Editing a minibinder against a Nocardiaceae VOC family protein

The target was a VOC family protein from Nocardiaceae, possibly a single domain of it.

Target sequence: MSLTALRVTELSRSVEFYIAGAGFERDREFSTDSFDAVILRAGNAGIELIRMRDGQGVVEHGTMLEKLVLNSADAAGLVERMIAHGGTELLAPSVIEKYQMVVGKVRDPDGYVIEVAGPVTVSGT

Starting binder sequence: DKDEIQLMVFPKDADVEDVIYFLVYFEAFREGREIDSAEELEEKRRQIREKFGDEELAELLKIL

Structure prediction before any mutation:
């Protein structure tokens, strides 16, 4: 399982977004003197949410990370659920015809850009 | 019933190679398959580059 670690300001908010919104499942939790962490998984993909005890009230994103990309069989539905659970719409789901791909973008509760890509839902595939 | 989410990380300085990597795994996801070896990955990357060409892939990078 590959694992991407994200700093978050509030674990419960991010857990709701990634579980109820994005469809991840809780894998495990642990804490150290410095932080609390929740590891979530969706198949072979993993996200570790890390809340630092001495962290500020906002995540500073810097200049390195552009986005995370999730593949979904129902990209529009996933975007809708992410918005319903704390996400902010950045790009409404739309079809890129040449690639037969639906793409949408949502900002998570801490400002991480989440892009969703999925097949066009056409029978027979 | 087993629609597994695949996660990819894009850097701010992403280029055509990152787009090719994305397309390889998106196509595998669409087919319900995994990429099983480095040899398969390199063959799939070659096929994507041959099918679309660098100019078209650079256009896709602007959209993603």
């Amino acid at each position: 399982m590959s694992l991407t670690a994200l700093r978050v300001t509030e674990l419960s908010r991010s857990v709701e977004f990634y579980i109820a919104g994005a469809g991840f499942e809780r894998d495990r939790e642990f804490s150290t003197d410095s932080f609390d962490a929740v590891i979530l998984r969706a198949g072979n993909a993993g996200i570790e949410l890390i809340r630092m005890r001495d962290g500020q009230g906002v995540v500073e994103h810097g200049t390195m990370l552009e986005k995370l990309v999730l593949n979904s069989a129902d990209a529009a539905g996933l975007v809708e659920r992410m918005i319903a659970h704390g996400g902010t719409e950045l790009l409404a789901p739309s079809v890129i015809e040449k690639y037969q791909m639906v793409v949408g973008k949502v900002r998570d509760p801490d400002g991480y850009v989440i892009e969703v890509a999925g097949p066009v839902t056409v029978s027979g595939t | 019933d087993k629609d597994e989410i695949q996660l990819m990380v894009f850097p701010k300085d992403a280029d055509v190679e990152d787009v090719i990597y994305f397309l390889v795994y998106f196509e595998a996801f669409r087919e319900g398959r995994e990429i099983d070896s480095a040899e398969e990955l390199e063959e799939k990357r070659r096929q994507i580059r041959e099918k679309f060409g660098d100019e078209e892939l650079a256009e896709l990078l602007k959209i993603l």

All structures here were computed, so every effect on binding is a prediction rather than a measurement.

The first mutant, R30L with E56S, left predicted binding about the same. Binder Arg30 had hydrogen bonded to the backbone of target Tyr99, whereas Leu30 rested against target Pro119. Ser56 replaced a salt bridge to target Lys98 with hydrogen bonds to Lys98 and Tyr99. These trades may have balanced out. The starting design remained the reference, the best design so far and the basis for further edits.

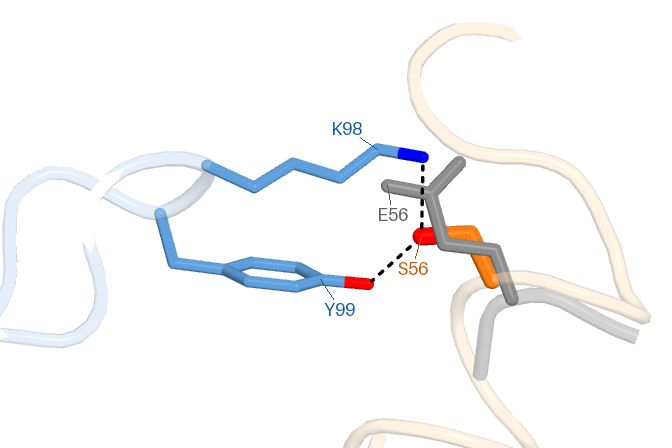
E56S beside target Lys98 and Tyr99, with the old side chain gray, the new one orange and target residues blue. Only one of the repeated predictions is pictured each time, with dashes for its possible hydrogen bonds; the text counts only contacts that most of the models share.

I5L with P11A was predicted to be harmless but brought no gain. In a binder loop, Leu5 kept target Ala42 and exchanged Leu70 for Gly23 and Phe24, apparently an equivalent nonpolar patch. Binder position 11 only grazed target Met64 and Glu66 as either proline or alanine.

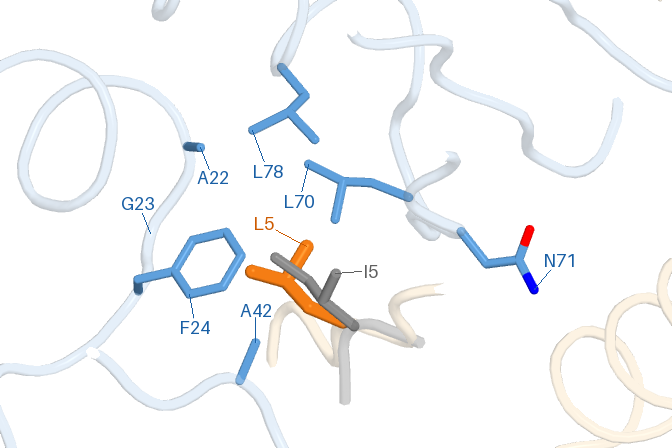
I5L near target Gly23, Phe24, Ala42 and Leu70.

R30W with L60W was predicted to impair binding. Both original residues had reached target Tyr99 from binder helices, Arg30 by a hydrogen bond and Leu60 by packing. Tryptophan may have been too bulky, but the mutant could not be placed reliably on the target, so that remained a guess.

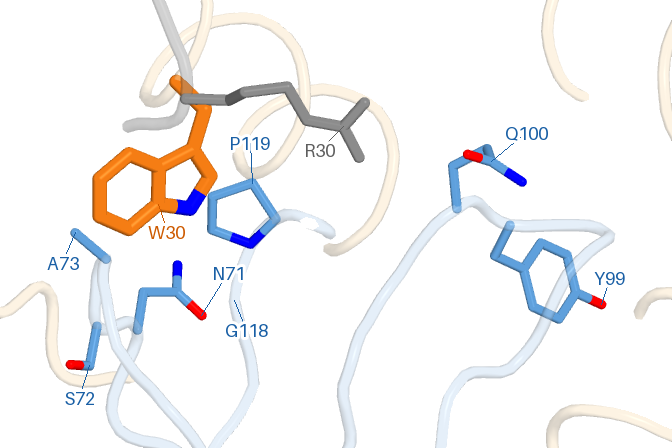
R30W with target Tyr99, Gln100 and Pro119.

With M8F and F29L, predicted binding was much stronger. On the binder's strand, Phe8 kept the backbone hydrogen bond to target Val69 and added packing against Asn71. In the first helix, Leu29 held target Asn71, Ser72 and Ala73 and also reached Pro119. Nearby, binder Gln6 gained a hydrogen bond to Asn71, although some packing was lost elsewhere. A closer fit around Asn71 was a plausible cause, but neither edit could be credited alone. This mutant became the reference.

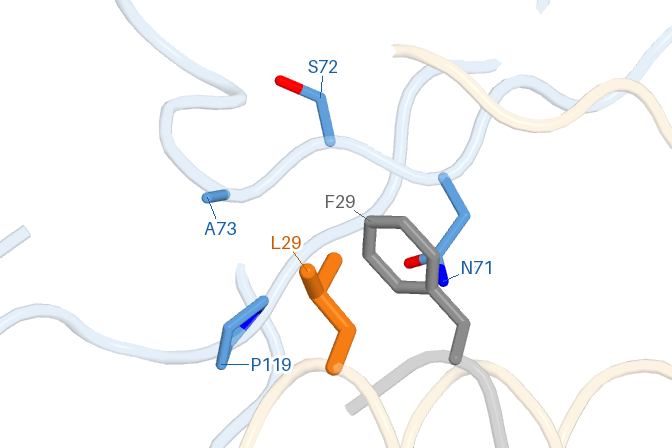
F29L beside target Asn71, Ser72, Ala73 and Pro119.

Computed binding went down with F26L and E59Q. Leu26, in the first helix, touched target Met101, Gly118 and Pro119 as phenylalanine had, though perhaps less fully. In the third helix, Glu59 had formed a salt bridge to target Lys98 and a hydrogen bond to Tyr99, while neutral Gln59 made no lasting contact. Either the ring or the charge could have mattered.

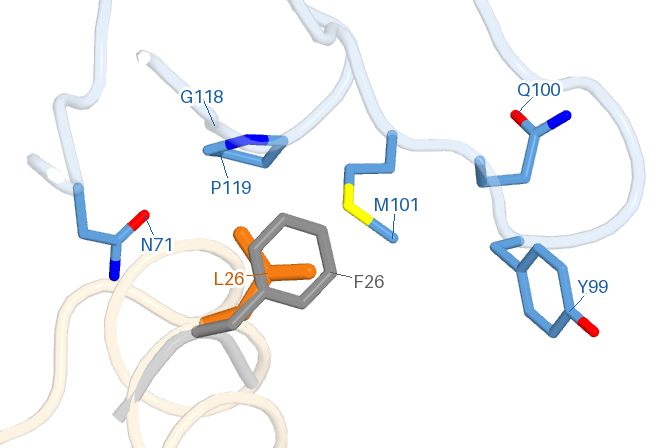
F26L beside target Met101, Gly118 and Pro119.

F8H with V19L was predicted to weaken binding. His8 kept the backbone pairing with target Val69 but lost the packing on Asn71, and binder Glu59 lost its polar contacts with the target. Binder position 19 had no stable contact before or after, which made the smaller, more polar ring the likelier cause.

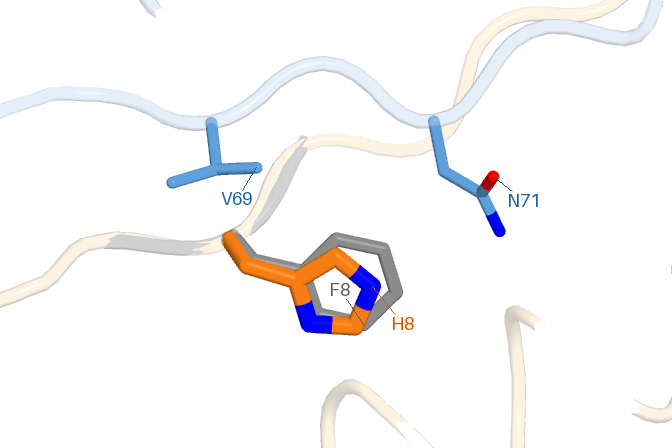
F8H next to target Val69 and Asn71.

F10D with L60W was predicted to be very harmful, and no trustworthy bound arrangement emerged. On the binder's strand, Phe10 had covered target Lys67 and Val69, a surface that a short, charged aspartate would probably cover poorly. Trp60 again replaced a leucine lying against target Tyr99, so both edits were suspect.

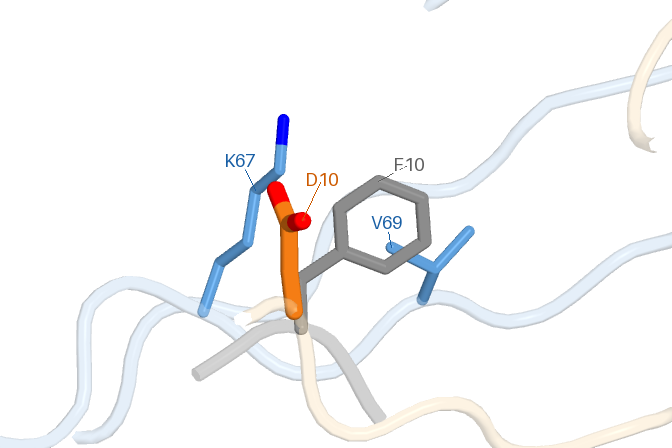
F10D with target Lys67 and Val69.

K12H with L60F made little difference to computed binding. In the loop after the strand, His12 kept the backbone bond to target Met64, packed less widely and exchanged the Glu66 salt bridge for a hydrogen bond. Phe60 retained target Tyr99 and added Met101, suggesting room for a ring smaller than tryptophan's. Neither edit was carried forward.

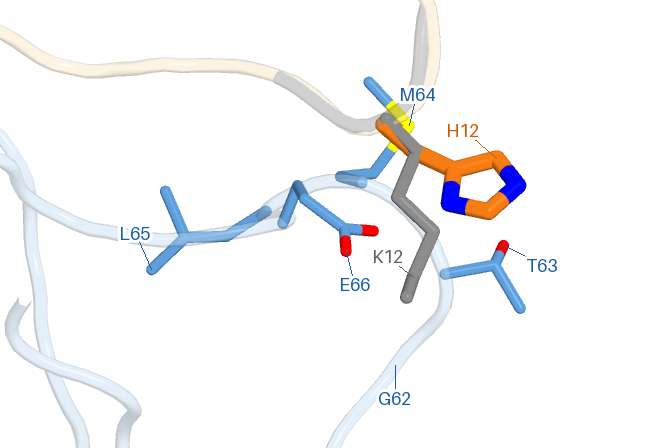
K12H near target Thr63, Met64, Leu65 and Glu66.

Predicted binding was weaker with V9R and Y25A. On the strand, Arg9 added target Thr4 and Leu65 to valine's contact with Leu68, while Ala25 preserved the first helix's backbone bond to target Asn71. These contacts did not explain the decline. A charge among leucines or lost support within the binder might have contributed.

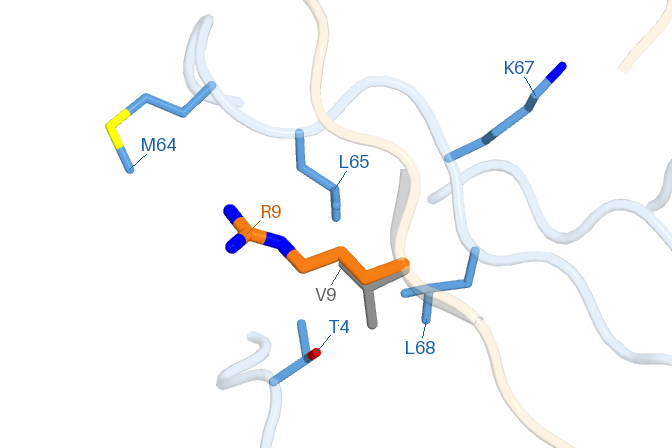
V9R near target Thr4, Leu65 and Leu68.

The mutant carrying Q6R and F26M was predicted to impair binding. Arg6 still paired with the backbone of target Asn71 but lost glutamine's additional hydrogen bond to it. Met26 kept the ring's partners and added target Ala117. The missing bond, or a flexible chain in place of a rigid ring, may have outweighed that addition.

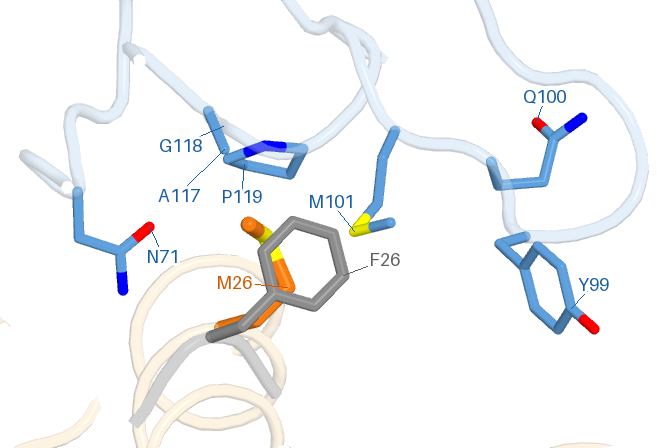
F26M beside target Met101, Ala117, Gly118 and Pro119.

With E56D and L64F, computed binding went up sharply. In the reference, binder Glu56 had merely leaned on target Lys98, whereas the shorter Asp56 formed a salt bridge with it and a backbone hydrogen bond to Tyr99. Binder Glu59 gave up its polar contacts with the same pair. At the binder's C terminus, Phe64 kept target Lys67 and Glu115 and also reached the nonpolar side chain of Met101. Better charge placement and broader packing could both have helped, and this mutant became the reference.

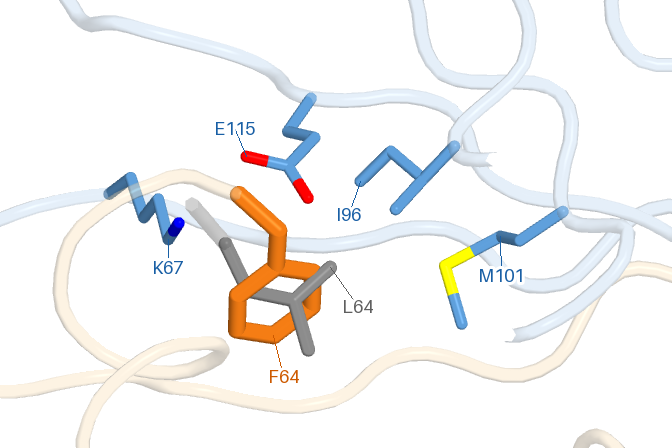
L64F near target Lys67, Ile96, Met101 and Glu115.

F8M with K12R was predicted to weaken binding greatly. Restoring methionine removed the packing on target Asn71. Arg12 kept the backbone bond to target Met64 and the salt bridge to Glu66, trading Leu65 for Thr63. Since arginine preserved most of lysine's role, losing Phe8 seemed the likelier explanation, though it was not tested alone.

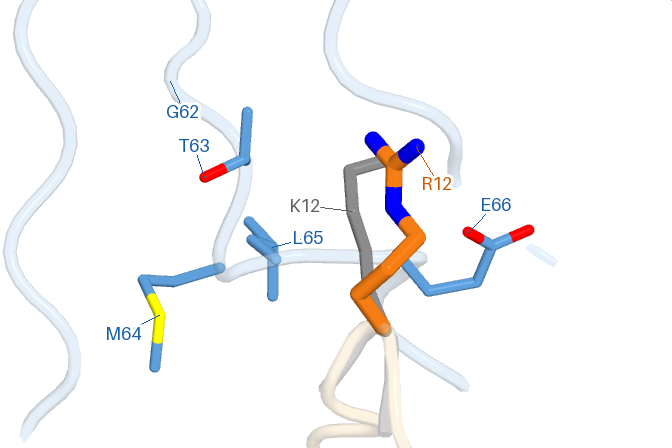
K12R near target Thr63, Met64, Leu65 and Glu66.

Predicted binding was far weaker with F8W and D56K. Despite its larger ring, Trp8 did not pack on target Asn71, suggesting that shape mattered more than aromatic character. Lys56 kept its backbone bond to target Tyr99 but put a positive charge beside Lys98, probably turning attraction into repulsion.

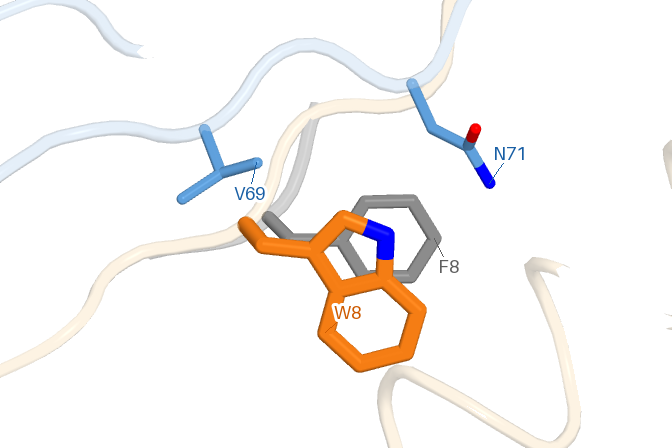
F8W next to target Val69 and Asn71.

F22Y with D54E was predicted to be harmful. In the first helix, Tyr22 gained a hydrogen bond to target Asn71 but lost Ala117, and neighboring binder Leu23 came away from target Tyr99. Binder position 54 made no persistent contact in either form. The added hydroxyl may have fitted poorly among target Val69, Met101 and Ala117.

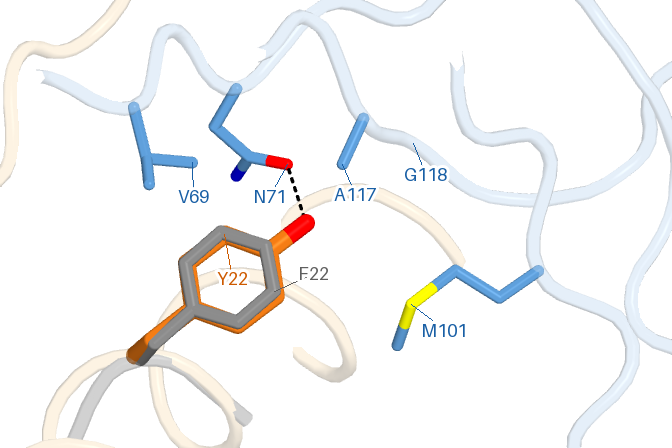
F22Y among target Val69, Asn71, Met101 and Ala117.

Computed binding held steady with K2M and L23M, so the reference stayed. Binder position 2, in a loop, had no regular target partner either way. Met23 kept leucine's contact with target Tyr99 and added Met101, showing that an extra contact need not improve the prediction.

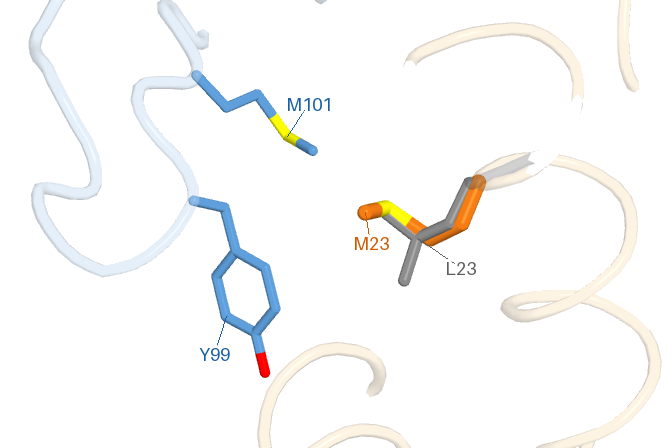
L23M beside target Tyr99 and Met101.

L23F with L29A was predicted to weaken binding. Phe23 still lay against target Tyr99, but Ala29 lost target Ser72 and Ala73 and scarcely reached Asn71. Binder Phe8, Phe22 and Tyr25 also lost their contacts with Asn71, suggesting that leucine's bulk had helped seat the whole cluster.

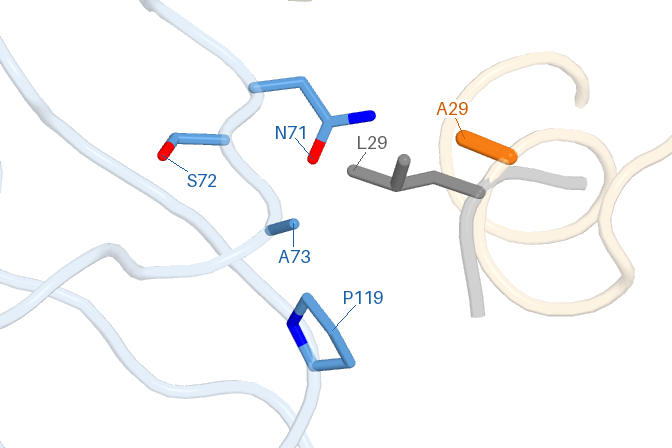
L29A beside target Asn71, Ser72 and Ala73.

With F52E and F64Y, computed binding went down steeply. In the second helix, Glu52 still packed on target Tyr99 and added a hydrogen bond to it and a salt bridge to Lys98. Tyr64 kept its target partners and gained a backbone bond to Lys105. These gains did not explain the result. The cost of removing water from polar groups may have contributed, as may losses elsewhere, including binder Phe8's packing on target Asn71 and binder Asp56's bond to target Tyr99.

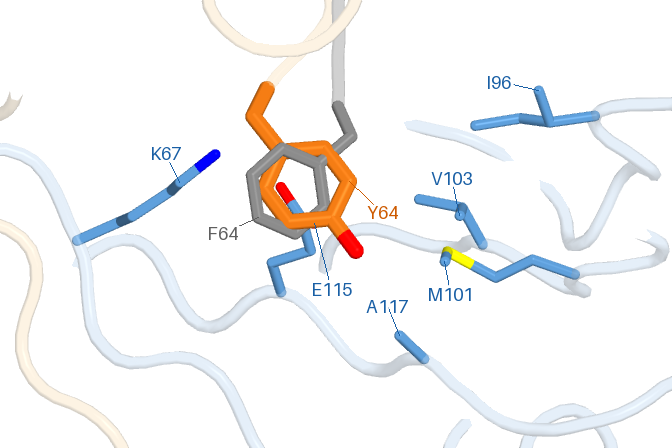
F64Y near target Lys67, Met101 and Glu115.

The best design overall carried M8F, F29L, E56D and L64F. Its predicted binding was much stronger than that of the starting design, and its interface was modeled with confidence.

Final binder sequence: DKDEIQLFVFPKDADVEDVIYFLVYFEALREGREIDSAEELEEKRRQIREKFGDEDLAELLKIF

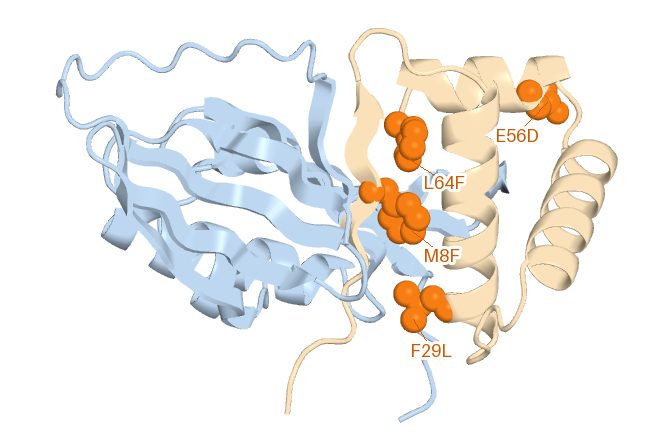
The final complex, with the target pale blue, the binder pale orange and side chains that differ from the start as orange spheres.

The predictions favored a binder whose strand and following loop paired backbone to backbone with the target between Met64 and Asn71. Because edits came in pairs, individual preferences remained inferences. On the binder, Gln6 supplied a hydrogen bond to target Asn71, Phe8 packed against it, and nonpolar Leu7, Val9 and Phe10 covered the adjoining surface. The first helix did best with phenylalanine at 22 and 26, near target Met101, and leucine at 29. Farther along, the favored binder had a short acid at 56 for target Lys98, Phe52 and Leu60 against target Tyr99, and Phe64 reaching target Met101.

Binder positions 2, 5, 11, 12 and 23 tolerated some variation. The predictions disfavored mutants that replaced Phe8 or Phe26, shrank position 29 to alanine, or put tryptophan at 60, a positive charge at 6, 9 or 56, an acid at 10 or 52, or a hydroxyl on the rings at 22 or 64.